# Mutating a minibinder against a winged helix-turn-helix regulator

The target is a winged helix-turn-helix transcriptional regulator, and the sequence used here may be just one domain of it.

Target sequence: MVDRLANQVDKEARDLAVLRAVVAEGPIGIVRLSDRTDLPEHKVRYSLRMLENDGLVQPTPSGAVPADDIEDQVAAIDDGIDRLIDRIRSMQDVL

The binder is a helical miniprotein of 82 residues.

Starting binder sequence: GLTQEEKEDILSRMLWKAESLVDKTKASIAQLGKESARSQSLQAQFKAAFAAAKKWAEDNGLTKYEEDLRQALKDYLDVVYP

A model of the two together, with the target as the first chain:
């Protein structure tokens, strides 16, 4: 039960690590992103595809860049994470 | 000339595009059917993007990406011919 949730959290954490690097250093190439995140390039590309699908990053000839409205979207992600933490803690109260 | 890192970044970006087209083709086939104009257009775009990536890798001796290229093609074929 909890193992499936932990695996999903790990996947989200990798995507967020890639996003953080793009926000901090974009435009940034995939080889350098691989170095910054300590992830193999194919996992960086996977994260970039998920982030692109969510409207958080864009490809350019100079590398990955954050979306124009990235600050609003990061705030929404932070709020969403806070709500998930509360919901997870509430699971302990039911025990 | 381009450095090794620049050649690899170009290929990695070409792979990002091709892999994204696999995802988009899968979604389009599921939503609109394989024979829809959008699904056929996305298939053509994948073929062009993959051919460009393969040519770039061959022209520049980027052999470490051969598995990534094979996997992208396999993923595409699994989507189109399940």
């Amino acid at each position: 039960m909890v193992d499936r949730l932990a695996n999903q959290v790990d996947k989200e954490a990798r995507d967020l690590a890639v996003l953080r690097a793009v926000v901090a250093e974009g435009p940034i190439g995939i080889v350098r992103l691989s170095d910054r995140t300590d992830l193999p390039e194919h996992k960086v590309r996977y994260s970039l595809r998920m982030l692109e699908n969510d409207g958080l990053v864009q490809p350019t000839p100079s590398g990955a860049v954050p979306a124009d409205d990235i600050e609003d979207q990061v705030a929404a992600i932070d709020d969403g994470i806070d709500r998930l933490i509360d919901r997870i803690r509430s699971m302990q109260d039911v025990l | 000339g381009l450095t090794q890192e620049e050649k690899e970044d170009i290929l990695s970006r070409m792979l990002w595009k091709a892999e994204s087209l696999v995802d988009k083709t899968k979604a389009s086939i599921a939503q609109l059917g394989k024979e829809s104009a959008r699904s056929q257009s996305l298939q053509a775009q994948f073929k062009a993007a993959f051919a460009a990536a393969k040519k770039w890798a061959e022209d520049n001796g980027l052999t470490k990406y051969e598995e990534d290229l094979r996997q992208a093609l396999k993923d595409y074929l699994d989507v189109v011919y399940p």

The site on the target is largely helical. One helical stretch contributes I30, V31 and R32, and another contributes E41, H42, R45, L48, R49 and E52. Strand residues Q58, P59 and A64 and loop residues G29, T60 and P61 complete a surface that mixes nonpolar and charged groups. The binder meets it with helices 1 and 3.

All structures and binding outcomes here are computed predictions, not experimental measurements. Each step mutates the parent sequence, meaning the best design so far, and is compared with it.

## Step 1: D23Y

Binder D23, on helix 1, forms a salt bridge with target R49. Replacing it with tyrosine is predicted to be damaging, and the parent sequence stays.

The model cannot place this variant on the target with confidence. A likely reason is that a bulky, neutral ring is a poor substitute for a carboxylate beside an arginine.

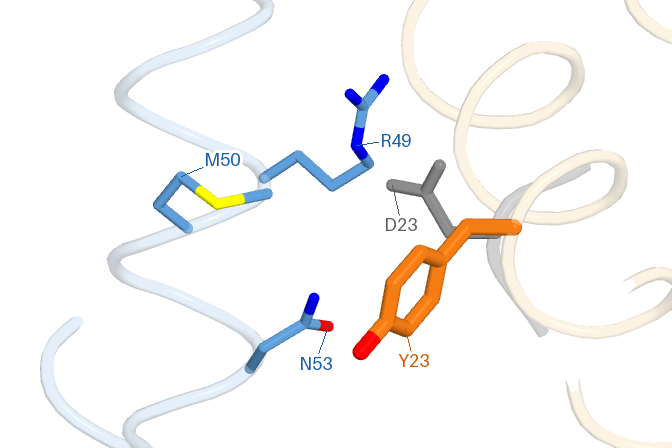
D23Y is shown near target R49, M50 and N53, with the old side chain gray, the new one orange and target residues blue. Dashes in these pictures mark polar contacts in a single prediction; the text goes by what most predictions agree on, which may be fewer bonds.

## Step 2: S12F, S20N and D23E

On binder helix 1, S12 rests against target I30 and hydrogen-bonds to target E41, S20 grazes target R49 and E52, and D23 pairs with target R49. With all three mutated, the design is far less likely to bind, by the model, and is dropped.

No reliable complex emerges. Phenylalanine may be too large for the serine's space and cannot make its hydrogen bond, but the milder S20N and D23E could also contribute.

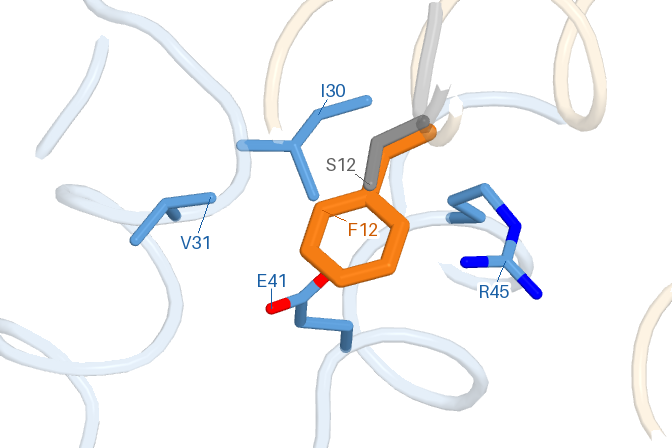
S12F is overlaid on the parent's pose beside target I30, V31, E41 and R45.

## Step 3: Y81H

Binder Y81 lies in a loop near the C-terminus and has no lasting contact with the target. Histidine here is predicted to be advantageous, so Y81H enters the parent sequence.

The smaller, more polar ring does not engage the target either, so the contacts leave this gain unexplained.

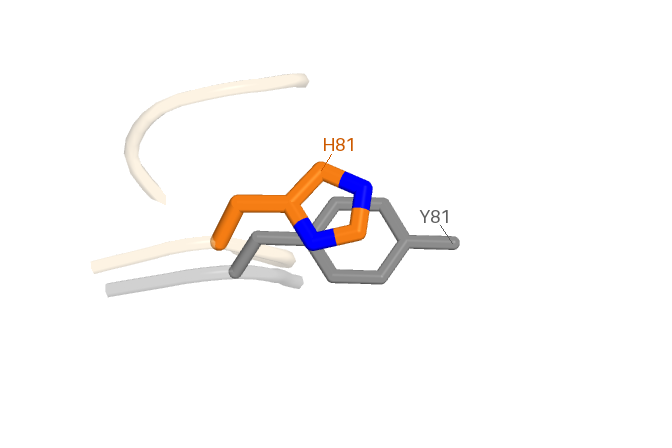
Y81H is shown with no target residue near enough to draw.

## Step 4: L15Y

On helix 1, binder L15 lies against target R45. By the model, a tyrosine in its place makes the design much less likely to bind, and leucine is kept.

The variant's position on the target is uncertain. Arginine has a hydrocarbon stem that leucine can cover, and a larger, rigid ring may not fit the same space.

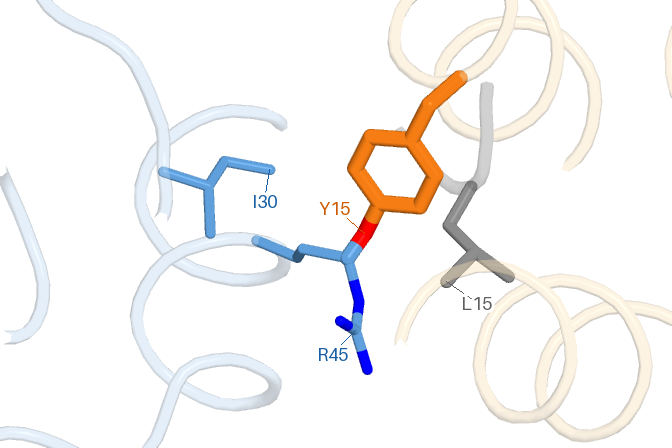
L15Y appears beside target I30 and R45.

## Step 5: S12K, E19Q and D68Y

Binder S12 touches target I30 and E41. Further along helix 1, binder E19 forms salt bridges with target R45 and R49, while binder D68 on helix 3 pairs with target R45. The combined mutations are predicted to be severely damaging, and none is retained.

The model finds no dependable binding arrangement. Removing two acids and adding a lysine probably spoils the charge match with the target's arginines, although the individual effects cannot be separated.

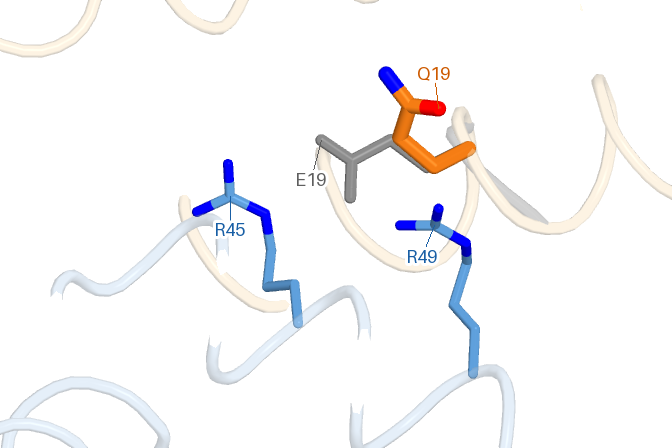
E19Q is superimposed on the parent's pose with target R45 and R49.

## Step 6: D9T

Binder D9, on helix 1, nestles against target G29 and V31 and hydrogen-bonds to the backbone of target I30 and V31. The threonine variant is far less likely to bind, by the model, so aspartate remains.

Its new contacts cannot be read with confidence. Backbone NH groups at the start of a helix welcome an acceptor such as aspartate, and the branched threonine probably lacks the reach and shape to meet them.

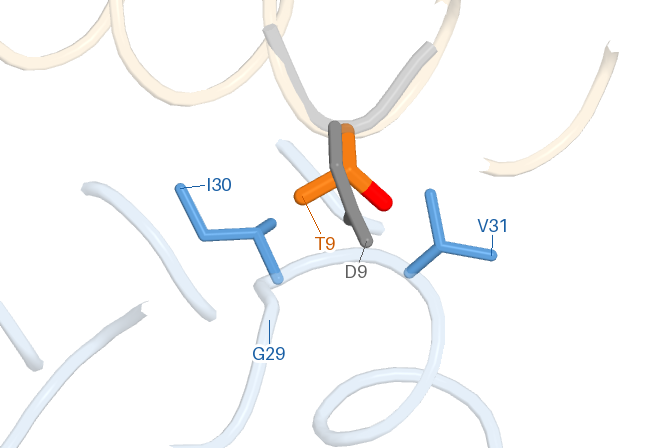
D9T is laid onto the parent's pose next to target G29, I30 and V31.

## Step 7: L15Q

Binder L15, which leans on target R45, now becomes glutamine. This mutation is predicted to be strongly damaging and is discarded.

Again the complex is poorly defined. Since both a flexible polar side chain and a large aromatic one fare badly, the position seems to need leucine's combination of moderate size and nonpolar surface.

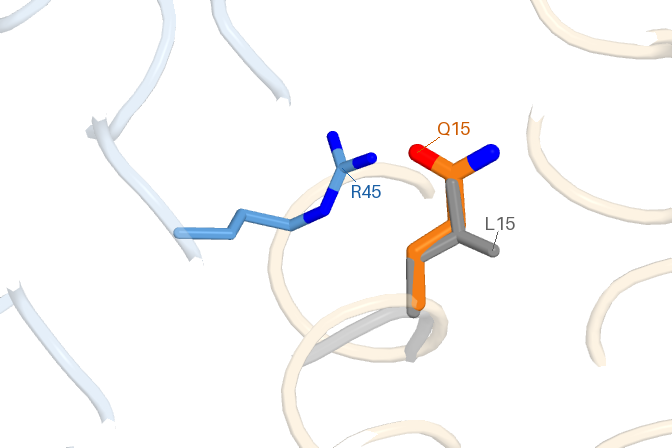
L15Q is overlaid on the parent's pose beside target R45.

## Step 8: Y76F

Binder Y76, on helix 3, makes no persistent target contact, and changing it to phenylalanine removes only its hydroxyl. The result is more likely to bind, by the model, and Y76F joins Y81H in the parent sequence.

Binder F76 also stays out of the interface. A more hydrophobic ring might improve packing within the binder, but the target contacts offer no explanation.

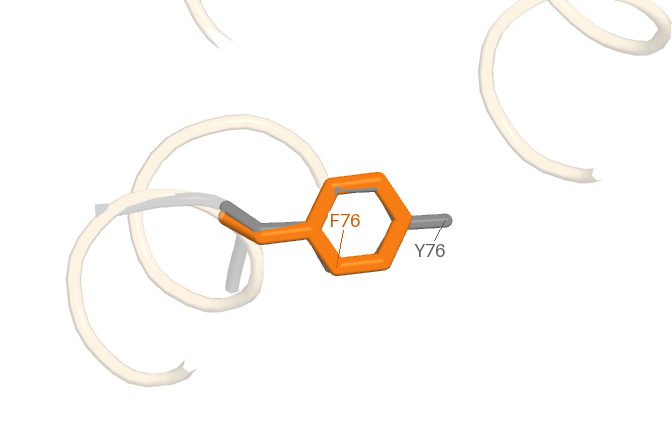
Y76F is shown without any target residue in drawing range.

## Step 9: D68H

Histidine replaces binder D68, the helix 3 acid that forms a salt bridge with target R45. The change is predicted to be highly damaging, leaving the parent sequence as it is.

Binder H68 only brushes target H42 and R45, and the salt bridge is gone. A mostly neutral histidine cannot offset arginine's charge, so this single mutation suggests that the acid matters.

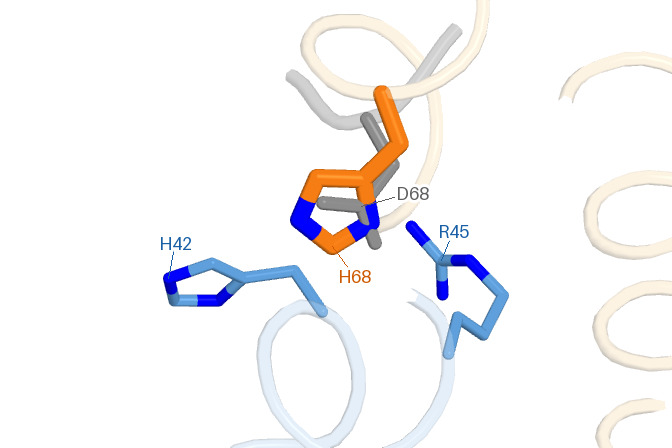
D68H is shown with target H42 and R45.

## Step 10: E5W, W16M and Y65F

On helix 1, binder E5 touches target V31 and, in the current parent sequence, pairs with target R32. Binder W16, on the same helix, sits among target I30, L48, R49, E52, P59 and A64 and hydrogen-bonds to that glutamate. Binder Y65, on helix 3, touches and hydrogen-bonds to target E41. The triple mutant is much less likely to bind, by the model, and is set aside.

It has no trustworthy docked structure. Methionine lacks tryptophan's broad ring and NH donor, phenylalanine lacks tyrosine's hydroxyl, and E5W removes a charge. Any of these losses could matter.

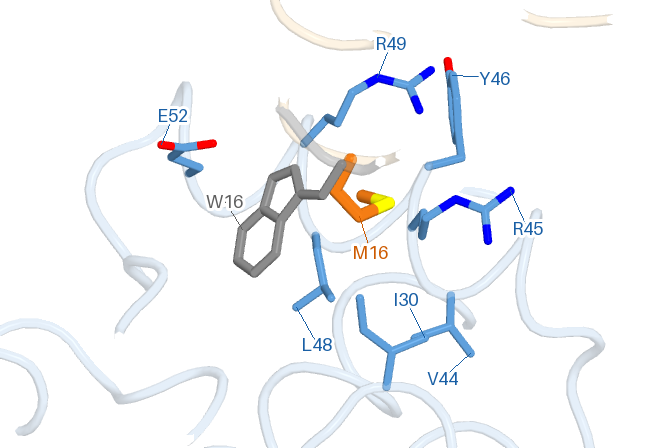
W16M is placed on the parent's pose among target residues including I30, R45, L48, R49 and E52.

## Step 11: E5K, W16D and D23E

These mutations reverse the charge of binder E5 beside target R32, put an acid in the pocket filled by binder W16, and lengthen binder D23 beside target R49. Together they are predicted to be very damaging, and the parent sequence is unchanged.

The model gives no clear binding mode. Lysine may repel target R32, while aspartate would leave the largely nonpolar pocket underfilled and bring negative charge near target E52. The effect of D23E alone remains unknown.

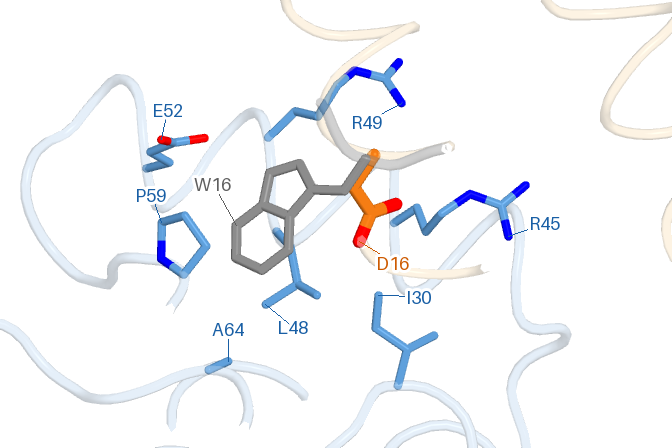
W16D is overlaid on the parent's pose amid target I30, R45, L48, R49, E52, P59 and A64.

## Step 12: L11Q, K17H and L73A

Binder L11 and K17 on helix 1 and L73 on helix 3 all lack a stable target contact. Mutating them together is predicted to be advantageous, and all three mutations pass into the parent sequence.

None of the new residues engages the target, but binder S12 gains a hydrogen bond to target R45, and binder W16 now lies against that arginine too. Helix 1 may be settling a little differently on the site. No single mutation can be given the credit.

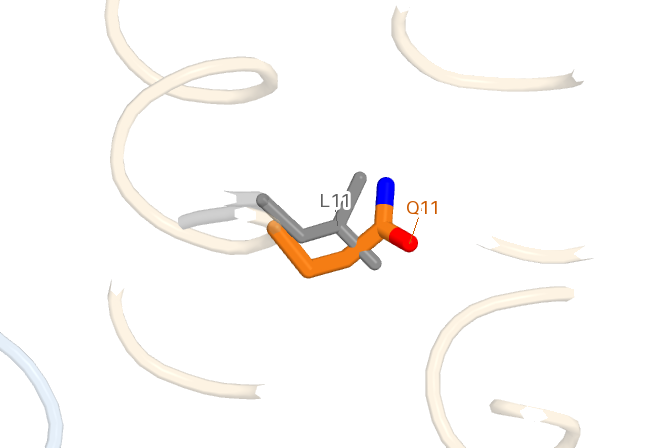
L11Q is shown with no target residue close enough to include.

## Step 13: D9N, R13V and K55R

Binder D9 holds the backbone of target I30 and V31. Binder R13 on helix 1, initially hydrogen-bonded to the backbone of target P61, by now only skims target I30, T60 and P61. Binder K55, on helix 2, is outside the interface. By the model, this variant is far less likely to bind, and it is not carried forward.

Binder N9 merely grazes target V31, and binder V13 hardly reaches target T60 and G63. Binder E5 loses its packing against target V31, and binder S12 and W16 lose their contacts with target R45, although the tryptophan picks up target V57. Such scattered changes suggest that helix 1 has shifted.

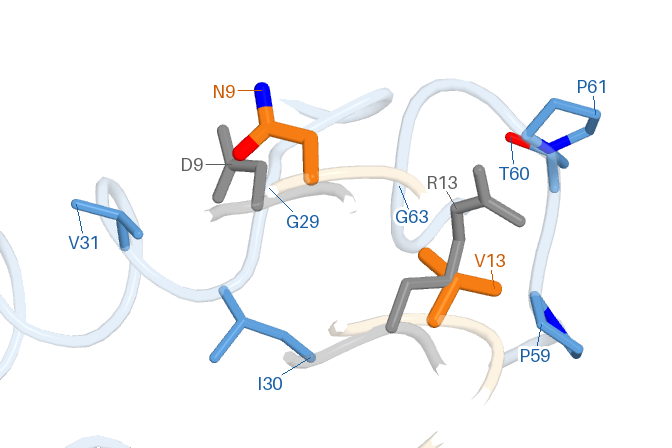
D9N and R13V appear with target G29, I30, V31, P59, T60, P61 and G63.

## Step 14: D9N, A48K and W56Y

Binder D9, bonded to the target backbone, again becomes asparagine, this time alongside mutations at binder A48 and W56, helix 2 residues with no regular target contact. The set is predicted to be tolerated, faring about the same as the parent sequence, which stays in place.

Here binder N9 keeps the packing against target G29 and V31 and the backbone hydrogen bonds, though binder E5 loses its salt bridge to target R32. Asparagine shares aspartate's shape and can apparently do its job. This shifts suspicion in step 13 toward R13V, K55R or the combination.

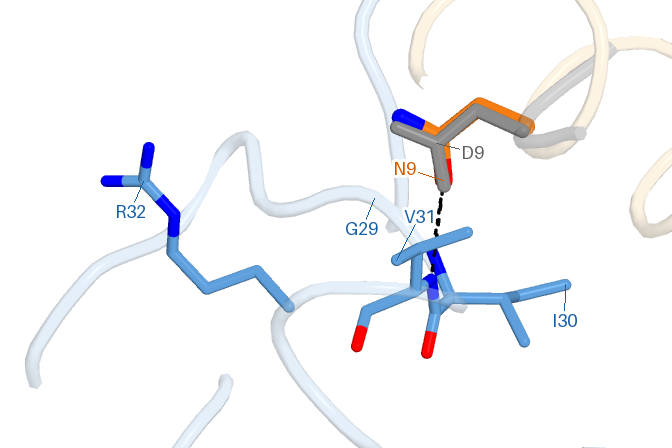
D9N is shown beside target G29, I30, V31 and R32.

## Step 15: E8W, S12H and W16D

On helix 1, binder E8 sits near the like charge of target E41. Binder S12 touches target I30 and hydrogen-bonds to target E41 and R45, and binder W16 fills its pocket. Changing all three is predicted to be severely damaging, and the variant is rejected.

No convincing complex is obtained. An emptied pocket and crowding at the serine's position are plausible causes, in line with earlier combinations that alter these residues.

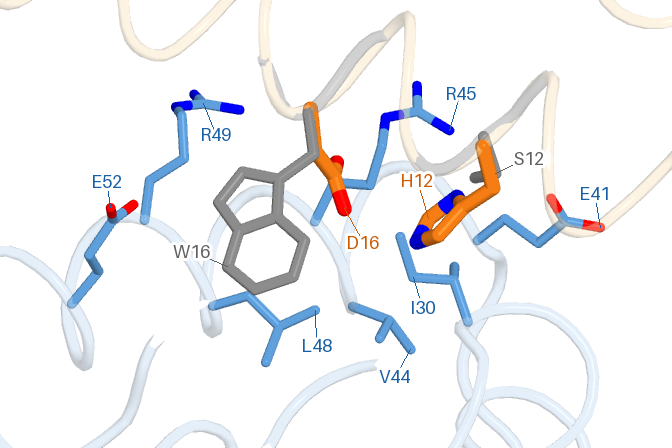
W16D and S12H are superimposed on the parent's pose near target residues including I30, E41, R45, L48 and E52.

## Step 16: E66V

Binder E66, on helix 3, has no sustained contact with the target. Valine here leaves the design much less likely to bind, by the model, so glutamate stays.

Binder V66 is no more engaged, and the contacts do not account for the loss. Valine suits helices poorly and might disturb the neighbouring binder residues K64, Y65 and D68, which do meet the target.

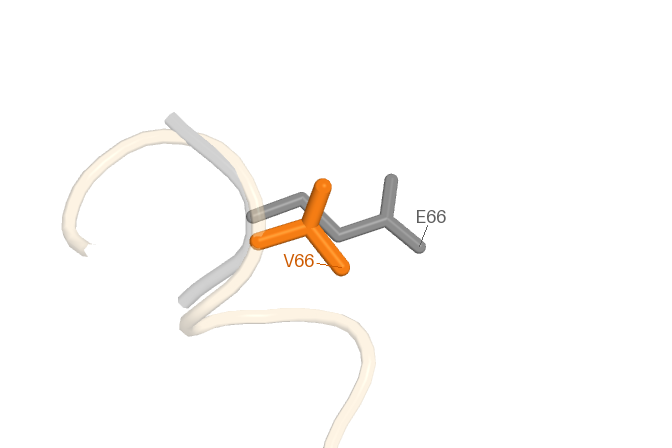
E66V is shown with no target residue within drawing distance.

## Step 17: E8Q

Binder E8 lies close to target E41, and glutamine removes its negative charge while keeping its shape. The mutation is predicted to be strongly damaging and is not adopted.

Binder Q8 makes only glancing contact with target V31. Meanwhile, binder E5 loses its packing against target V31, and binder D9 loses its packing against target G29 and V31. The glutamate may help position this end of helix 1, so an apparent charge conflict need not be worth removing.

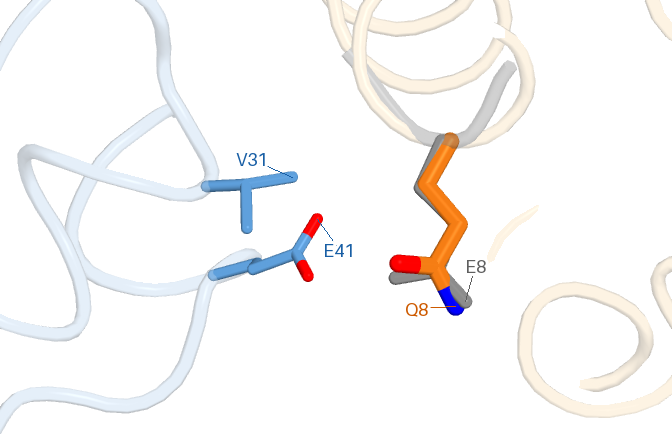
E8Q appears with target V31 and E41.

## Step 18: E5F

Phenylalanine replaces binder E5, which rests on target V31 and forms a salt bridge with target R32. The model rates this variant less likely to bind, and the parent sequence stands.

Binder F5 lies against both target residues but cannot form the salt bridge, and binder D9 loses its packing against target V31. The added nonpolar contact seems not to repay those losses.

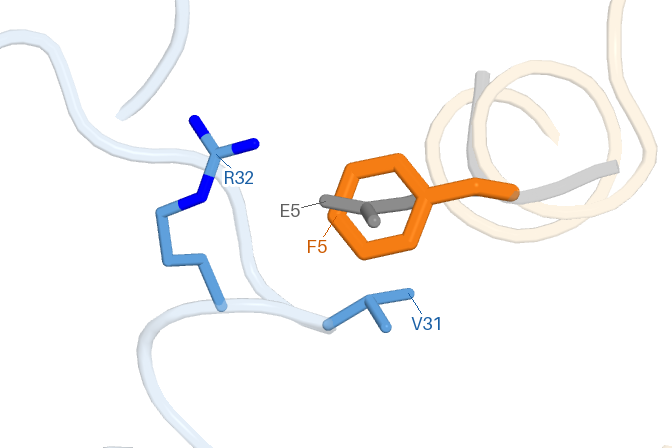
E5F is shown against target V31 and R32.

## The design with L11Q, K17H, L73A, Y76F and Y81H

The best design overall is the one made in step 12.

Final binder sequence: GLTQEEKEDIQSRMLWHAESLVDKTKASIAQLGKESARSQSLQAQFKAAFAAAKKWAEDNGLTKYEEDLRQAAKDFLDVVHP

By the model, it is far more likely to bind than the starting design, and its interface is predicted with confidence. None of its five mutated residues contacts the target consistently, so their predicted benefit is probably indirect.

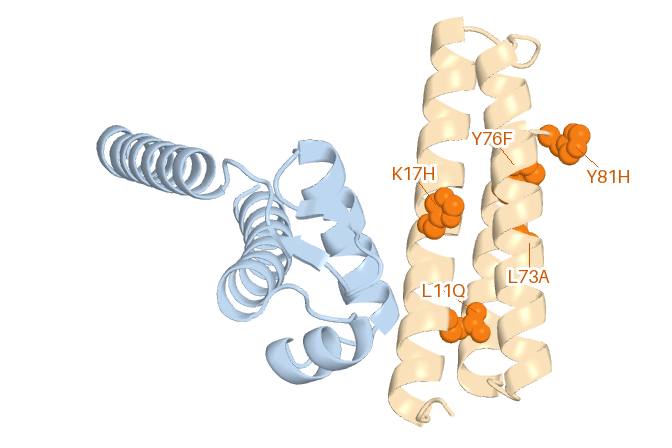
The whole final complex is shown with the target pale blue, the binder pale orange and the side chains that differ from the start as orange spheres.

## What this target wants from a binder

The predictions favor a helix that sets binder W16 among target I30, R45, L48, R49, P59 and A64, with a hydrogen bond to target E52. Nearby, the small, polar binder S12 reaches target E41 and R45. Both binder positions are mutated only in combinations, so their individual importance is inferred. Single mutations support a medium-sized nonpolar side chain at binder L15 and an acceptor at binder D9 that fits the backbone of target I30 and V31. Asparagine can serve there in one background.

Around this core, the predictions favor complementary charges. Binder E19, D23 and D68 supply acids for target R45 and R49, and binder E5 supplies one for target R32. Target E41 receives a salt bridge from binder K64 and a hydrogen bond from binder Y65.

They disfavor trading the binder's paired acids for neutral rings, putting threonine at binder position 9, or putting tyrosine or glutamine at binder position 15. They also favor keeping binder E8 and E66, whose value is not evident from their contacts. The predicted gains all come from preserving the contact residues and adjusting the binder around them.